The starting design was a 68-residue minibinder against a thioesterase family protein. All structures here were modelled, and every effect on binding is a computed judgment of the predicted interface, not a measurement.

Target sequence: MDSKPAFPSKFPVFITLPVQWGDQDAYGHVNNTVYFRWFESARIAYFGQIGLTEMMSAAKVGPILASITCDYRRQITFPESVIIGAKVTRIGRTSITMEHELFTESNQALAAEGKSTIVVFDYSTNRPHPVPDPIRRAIEALEGESL

Starting binder: GDDDAALYDDDDIDVFAAALADISPSTLRAFLAGESPFDFDEEEGRSRPFYNILTPADRRRVAERLLS

The binder's second strand paired with the target's strand from Ala66 to Cys70. Its first helix anchored Asp12 against the target's Arg93, Thr94 and Ser95. The binder's Tyr8, Phe16 and Ile53 gathered around the target's Val119, while its Phe40 rested on the target's Thr33 and Phe36.

## Variant 1

Changing the binder's leucine 7 to tyrosine and aspartate 12 to glutamate was predicted to be severely damaging. Tyr7 added a backbone hydrogen bond to the target's Thr94, but Glu12 lost aspartate's bond to that residue's side chain. The binder shifted, and its Val15, Phe16 and Phe40 each lost some packing.

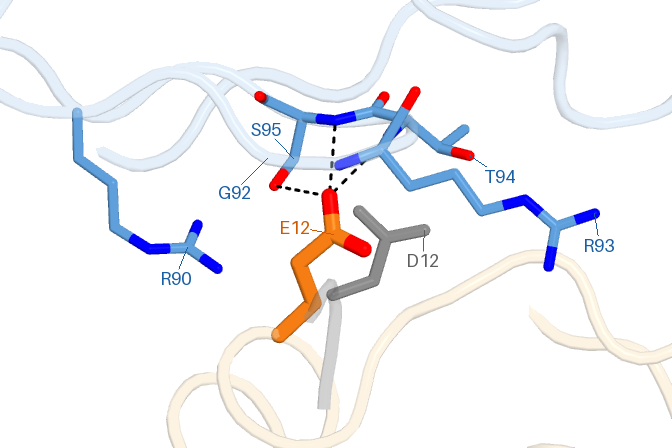
Aspartate 12 to glutamate beside the target's Arg93, Thr94 and Ser95, with the old side chain gray, the new one orange and target residues blue. The close-ups each come from a single predicted structure, whose polar contacts are dashed; the discussion ignores those that don't recur across predictions.

## Variant 2

Aspartate 12 to glutamate with phenylalanine 40 to tyrosine was also predicted to be severely damaging. Both residues kept their partners, and the binder's Val15 merely lost touch with the target's Ser95, so the contacts explain little.

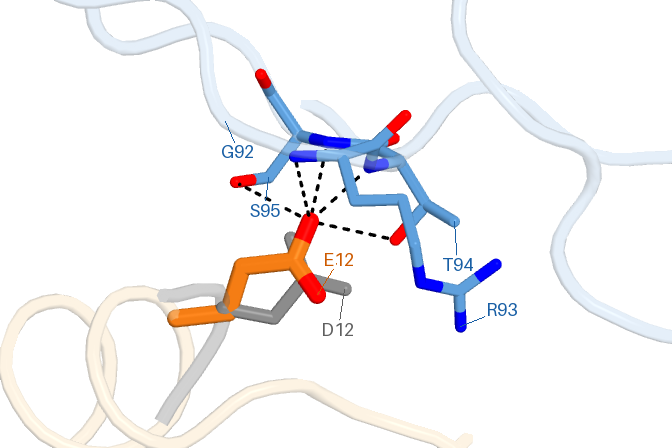
Aspartate 12 to glutamate near the target's Gly92 to Ser95.

## Variant 3

Tyrosine 8 to methionine and isoleucine 53 to tyrosine were predicted to do severe damage, leaving no reliable placement for the binder. Both original residues had touched the target's Val119. Losing one ring and adding another may have spoiled the fit around it.

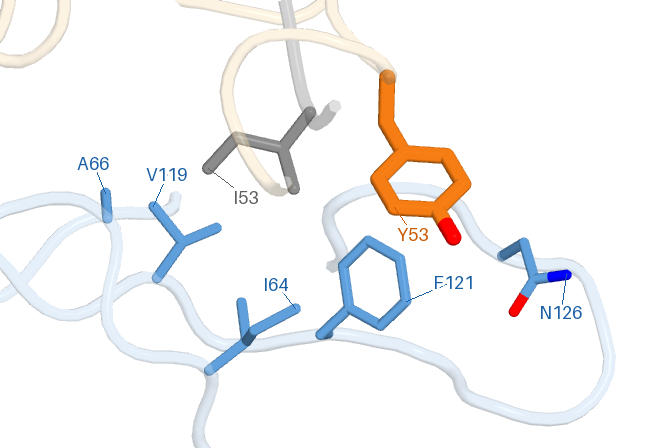
Isoleucine 53 to tyrosine near the target's Ile64, Ala66 and Val119.

## Variant 4

Severe damage was predicted for tyrosine 8 to phenylalanine with glutamate 42 to proline, and the binding geometry became uncertain. Tyr8, which had lain against the target's Val119 and Pro128, lost only a hydroxyl. Proline may have strained the binder loop that had met the target's Asn32 and Thr33.

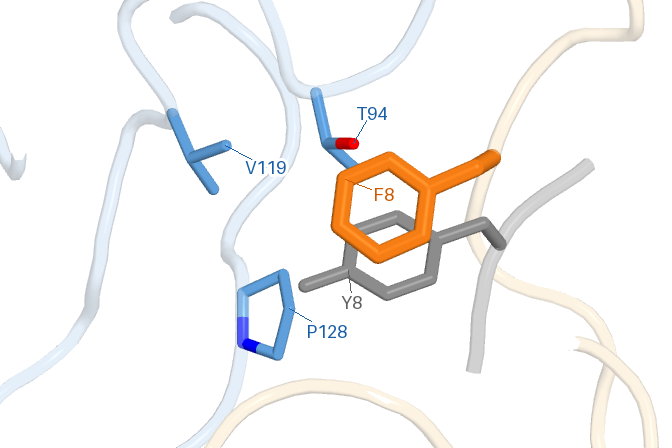
Tyrosine 8 to phenylalanine near the target's Val119 and Pro128.

## Variant 5

Arginine 46 to tyrosine with phenylalanine 50 to leucine was predicted to be damaging. Tyr46 still touched the target's Thr69. Leu50 kept the backbone bond to the target's Ala66 but not the ring's contacts with Ser67 and Thr117, suggesting it covered too little surface.

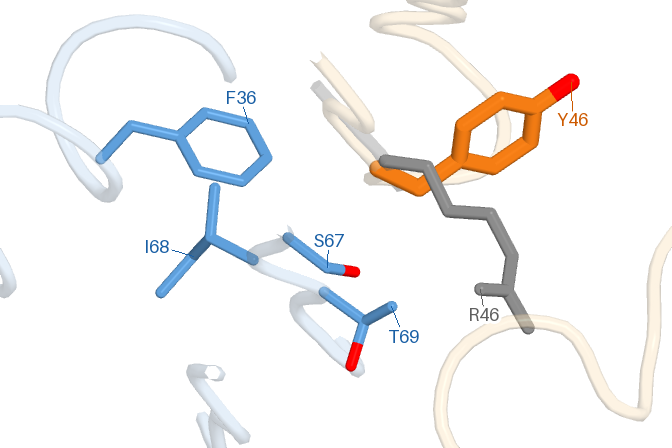
Arginine 46 to tyrosine near the target's Ile68 and Thr69.

## Variant 6

Leucine 7 to phenylalanine and aspartate 14 to glutamine proved severely damaging in the prediction, with no dependable binding arrangement. Leu7 had leaned on the target's Pro128 and Asp14 had only grazed its Arg90. These modest contacts leave the cause unclear.

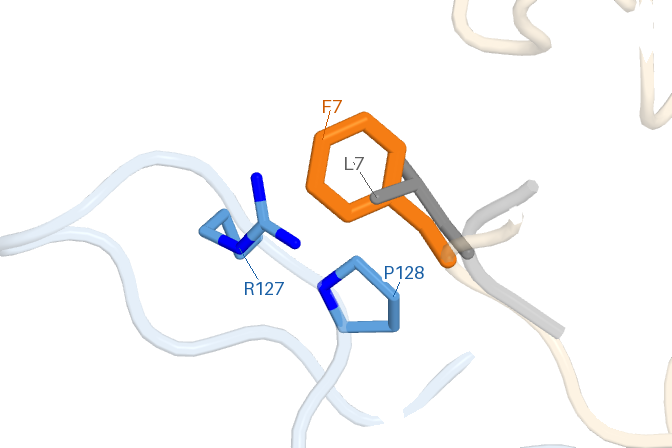
Leucine 7 to phenylalanine, overlaid on the earlier pose, by the target's Arg127 and Pro128.

## Variant 7

Together, tyrosine 8 to phenylalanine, aspartate 12 to glutamate and phenylalanine 40 to tyrosine were predicted to be severely damaging. The binder could not be placed with confidence. Each change was conservative, but the combination may have disturbed too many contact sites at once.

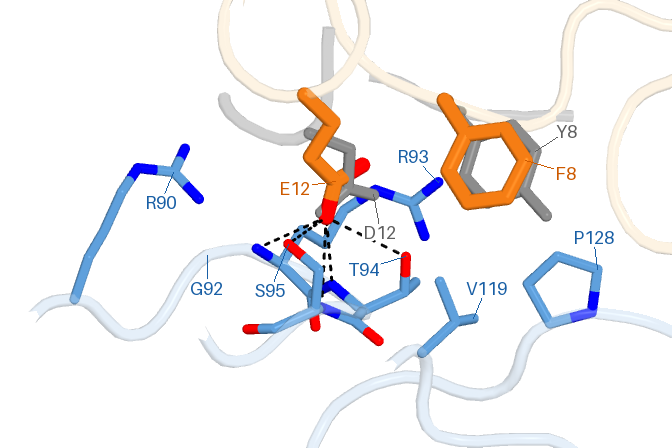
Aspartate 12 to glutamate and tyrosine 8 to phenylalanine near the target's Thr94, Ser95, Val119 and Pro128.

## Variant 8

For phenylalanine 16 to tyrosine with glutamate 42 to methionine, the prediction was severe damage and an uncertain pose. Phe16 had sat against the target's Ser95, Thr117 and Val119, where a hydroxyl might not fit, though the charge lost at binder position 42 could also matter.

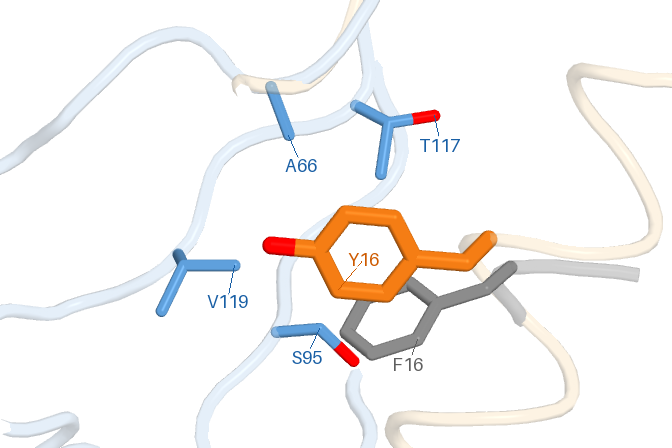
Phenylalanine 16 to tyrosine, overlaid on the earlier pose, near the target's Ser95, Thr117 and Val119.

## Variant 9

Leucine 7 to tyrosine, aspartate 12 to glutamate and phenylalanine 40 to tyrosine were predicted to be damaging. The binder shifted much as in variant 1. Glu12 again missed the side chain of the target's Thr94, and Tyr40 had no stable partner. The contacts do not show why this fared less badly than variants 1 and 2.

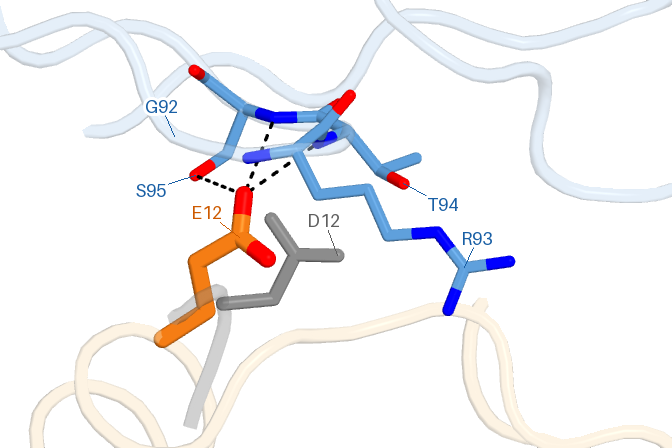
Aspartate 12 to glutamate beside the target's Gly92 to Ser95.

## Variant 10

Tyrosine 8 to lysine with arginine 46 to alanine was predicted to be severely damaging, and no convincing pose emerged. Lysine brought charge to a position that had faced the target's nonpolar Val119 and Pro128, while alanine removed most of the side chain that had met its Thr69.

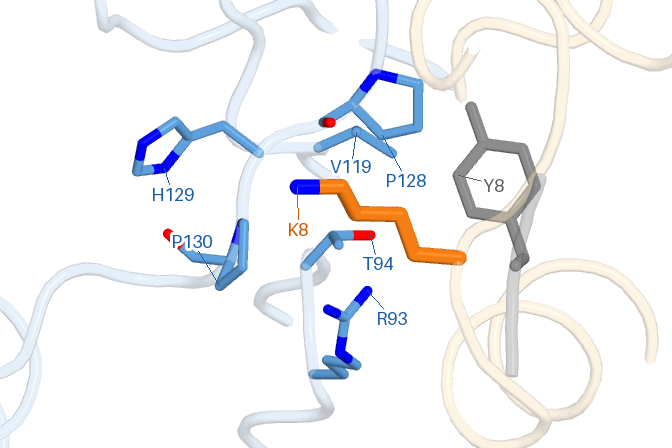
Tyrosine 8 to lysine, overlaid on the earlier pose, near the target's Val119 and Pro128.

## Variant 11

Phenylalanine 40 to tyrosine with proline 49 to leucine was predicted to be advantageous. The strand pairing slid by two residues: the binder's Gly45 moved from the target's Cys70 to Tyr72, and its Ser47 from Ile68 to Cys70. Leu49 now bonded to the backbone of the target's Ile68 and packed against it.

Proline lacks a backbone NH, so replacing it plausibly allowed this pairing. Tyr40 only brushed the target's Asn32 and Tyr72, although neither change was tested alone. Both were carried forward in the best design so far.

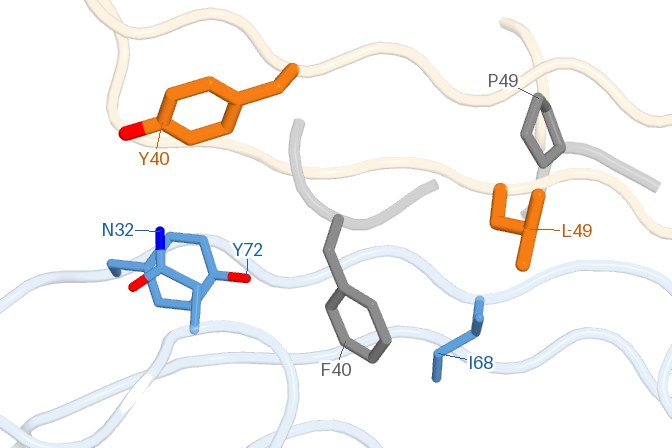
Proline 49 to leucine and phenylalanine 40 to tyrosine near the target's Asn32, Ile68 and Tyr72, with the old binder overlaid on the new pose.

## Variant 12

On this new background, leucine 7 to tyrosine with aspartate 12 to glutamate was predicted to be severely damaging. Tyr7 reached the target's Arg127, but Glu12 again lost the bond to its Thr94 side chain. The binder shifted, breaking its Asp9 salt bridge to the target's Arg93 and its Gly45 bond to the target's Tyr72.

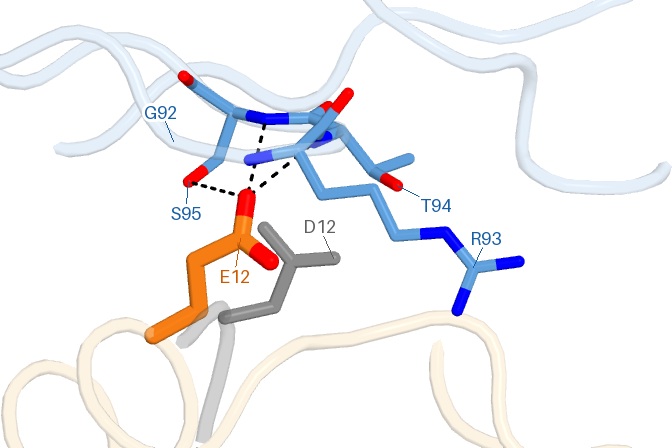
Aspartate 12 to glutamate next to the target's Gly92 to Ser95.

## Variant 13

Damage was predicted for arginine 48 to asparagine with leucine 49 to methionine. Asn48 lost arginine's contact with the target's Thr69, and Met49 paired with the target's Ala66 instead of Ile68. The strand slid back, costing the binder's Arg46 its salt bridge to the target's Asp71. A backbone NH at position 49 was apparently not enough to hold the newer pairing.

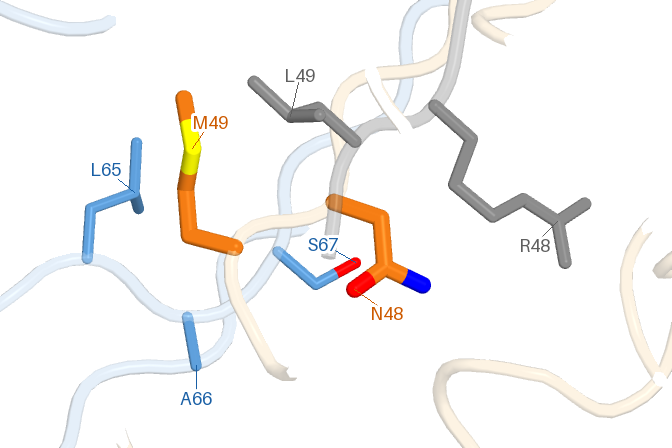
Leucine 49 to methionine and arginine 48 to asparagine near the target's Leu65 to Ser67, with the old binder overlaid on the new pose.

## Variant 14

Arginine 46 to glutamine, leucine 49 to phenylalanine and phenylalanine 50 to methionine were predicted to be damaging. Neutral Gln46 made a hydrogen bond to the target's Asp71 in place of a salt bridge. Phe49 kept the backbone bond to the target's Ile68 but lost the packing, while Met50 still touched its Ser67. Either loss could account for the result.

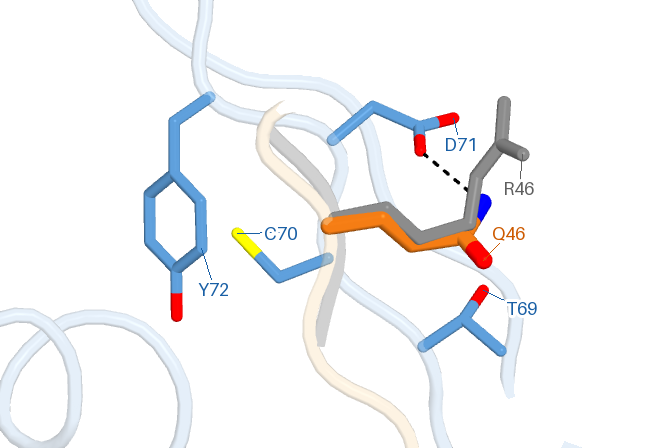
Arginine 46 to glutamine near the target's Thr69 and Asp71.

## Variant 15

The combination of leucine 7 to tyrosine, proline 37 to valine and threonine 55 to serine was predicted to be advantageous. Tyr7 kept leucine's contacts with the target's Arg93 and Pro128, and added packing and a hydrogen bond with Arg127. The binder's Asp12 gained a salt bridge to the target's Arg90 while giving up bonds to the Arg93 and Thr94 backbone.

Neither Val37 nor Ser55 held a lasting target contact, so Tyr7 is the likeliest contributor, though indirect effects remain possible. Its earlier appearances had all been alongside Glu12. All three changes joined the best design so far.

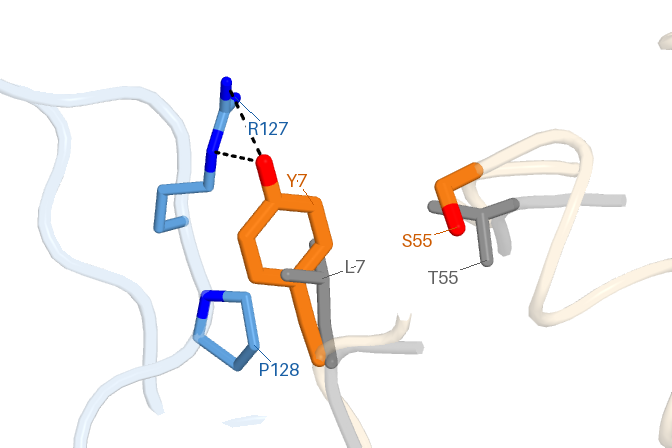
Leucine 7 to tyrosine and threonine 55 to serine, with the target's Arg127 and Pro128.

## Variant 16

Aspartate 12 to glutamate, arginine 48 to valine and asparagine 52 to alanine were predicted to be severely damaging, leaving the pose unresolved. Asn52 had no regular partner, but Asp12 had engaged the target's Arg90, Thr94 and Ser95, and Arg48 its Thr69. Glutamate may have been too long for that polar site.

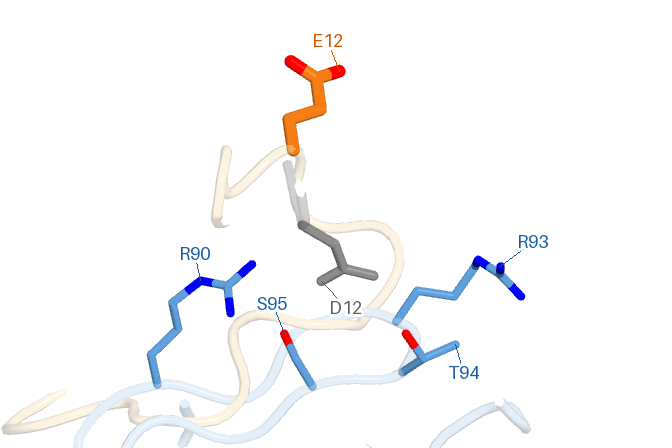
Aspartate 12 to glutamate, overlaid on the earlier pose, near the target's Arg90, Thr94 and Ser95.

## Variant 17

With aspartate 12 to histidine and arginine 46 to lysine, the predicted effect was severely damaging. Lys46 preserved the salt bridge to the target's Asp71, though not the packing. His12 still bonded to the target's Thr94 but lost the Arg90 salt bridge and Ser95 hydrogen bond, making it the likelier cause.

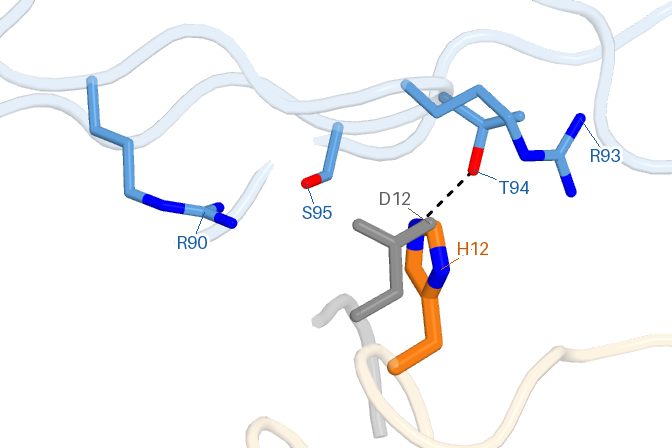
Aspartate 12 to histidine near the target's Arg90, Thr94 and Ser95.

## What the predictions favor

Variant 15 was the best overall, with a confidently modelled interface and predicted binding far better than the start. It carried Tyr7, Val37, Tyr40, Leu49 and Ser55.

Final binder: GDDDAAYYDDDDIDVFAAALADISPSTLRAFLAGESVFDYDEEEGRSRLFYNILSPADRRRVAERLLS

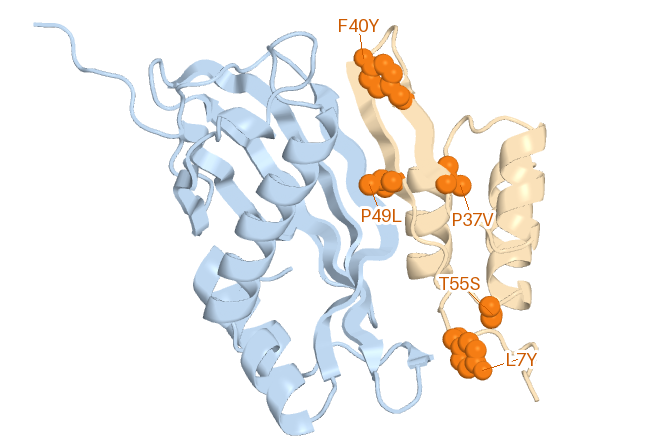
The final complex, with the target pale blue, the binder pale orange and the changed side chains as orange spheres.

The predictions favor a binder strand whose residues 45, 47, 49 and 51 pair with the target's Tyr72, Cys70, Ile68 and Ala66. Leucine suits binder position 49, against the target's Phe36 and Ile68, and arginine at 46 complements the target's Asp71. Designs retaining Arg48 and Phe50 on that strand also fared better.

They favor a short acidic side chain at binder position 12, facing the target's Arg90, Thr94 and Ser95. Tyrosine at 7 suits the target's Arg127 and Pro128, while the binder's Tyr8, Phe16 and Ile53 provide nonpolar cover for the target's Val119.

They argue against proline at binder position 49, a longer or uncharged residue at 12, and disturbing the cluster around the target's Val119. Because changes always came in groups, these preferences remain inferences.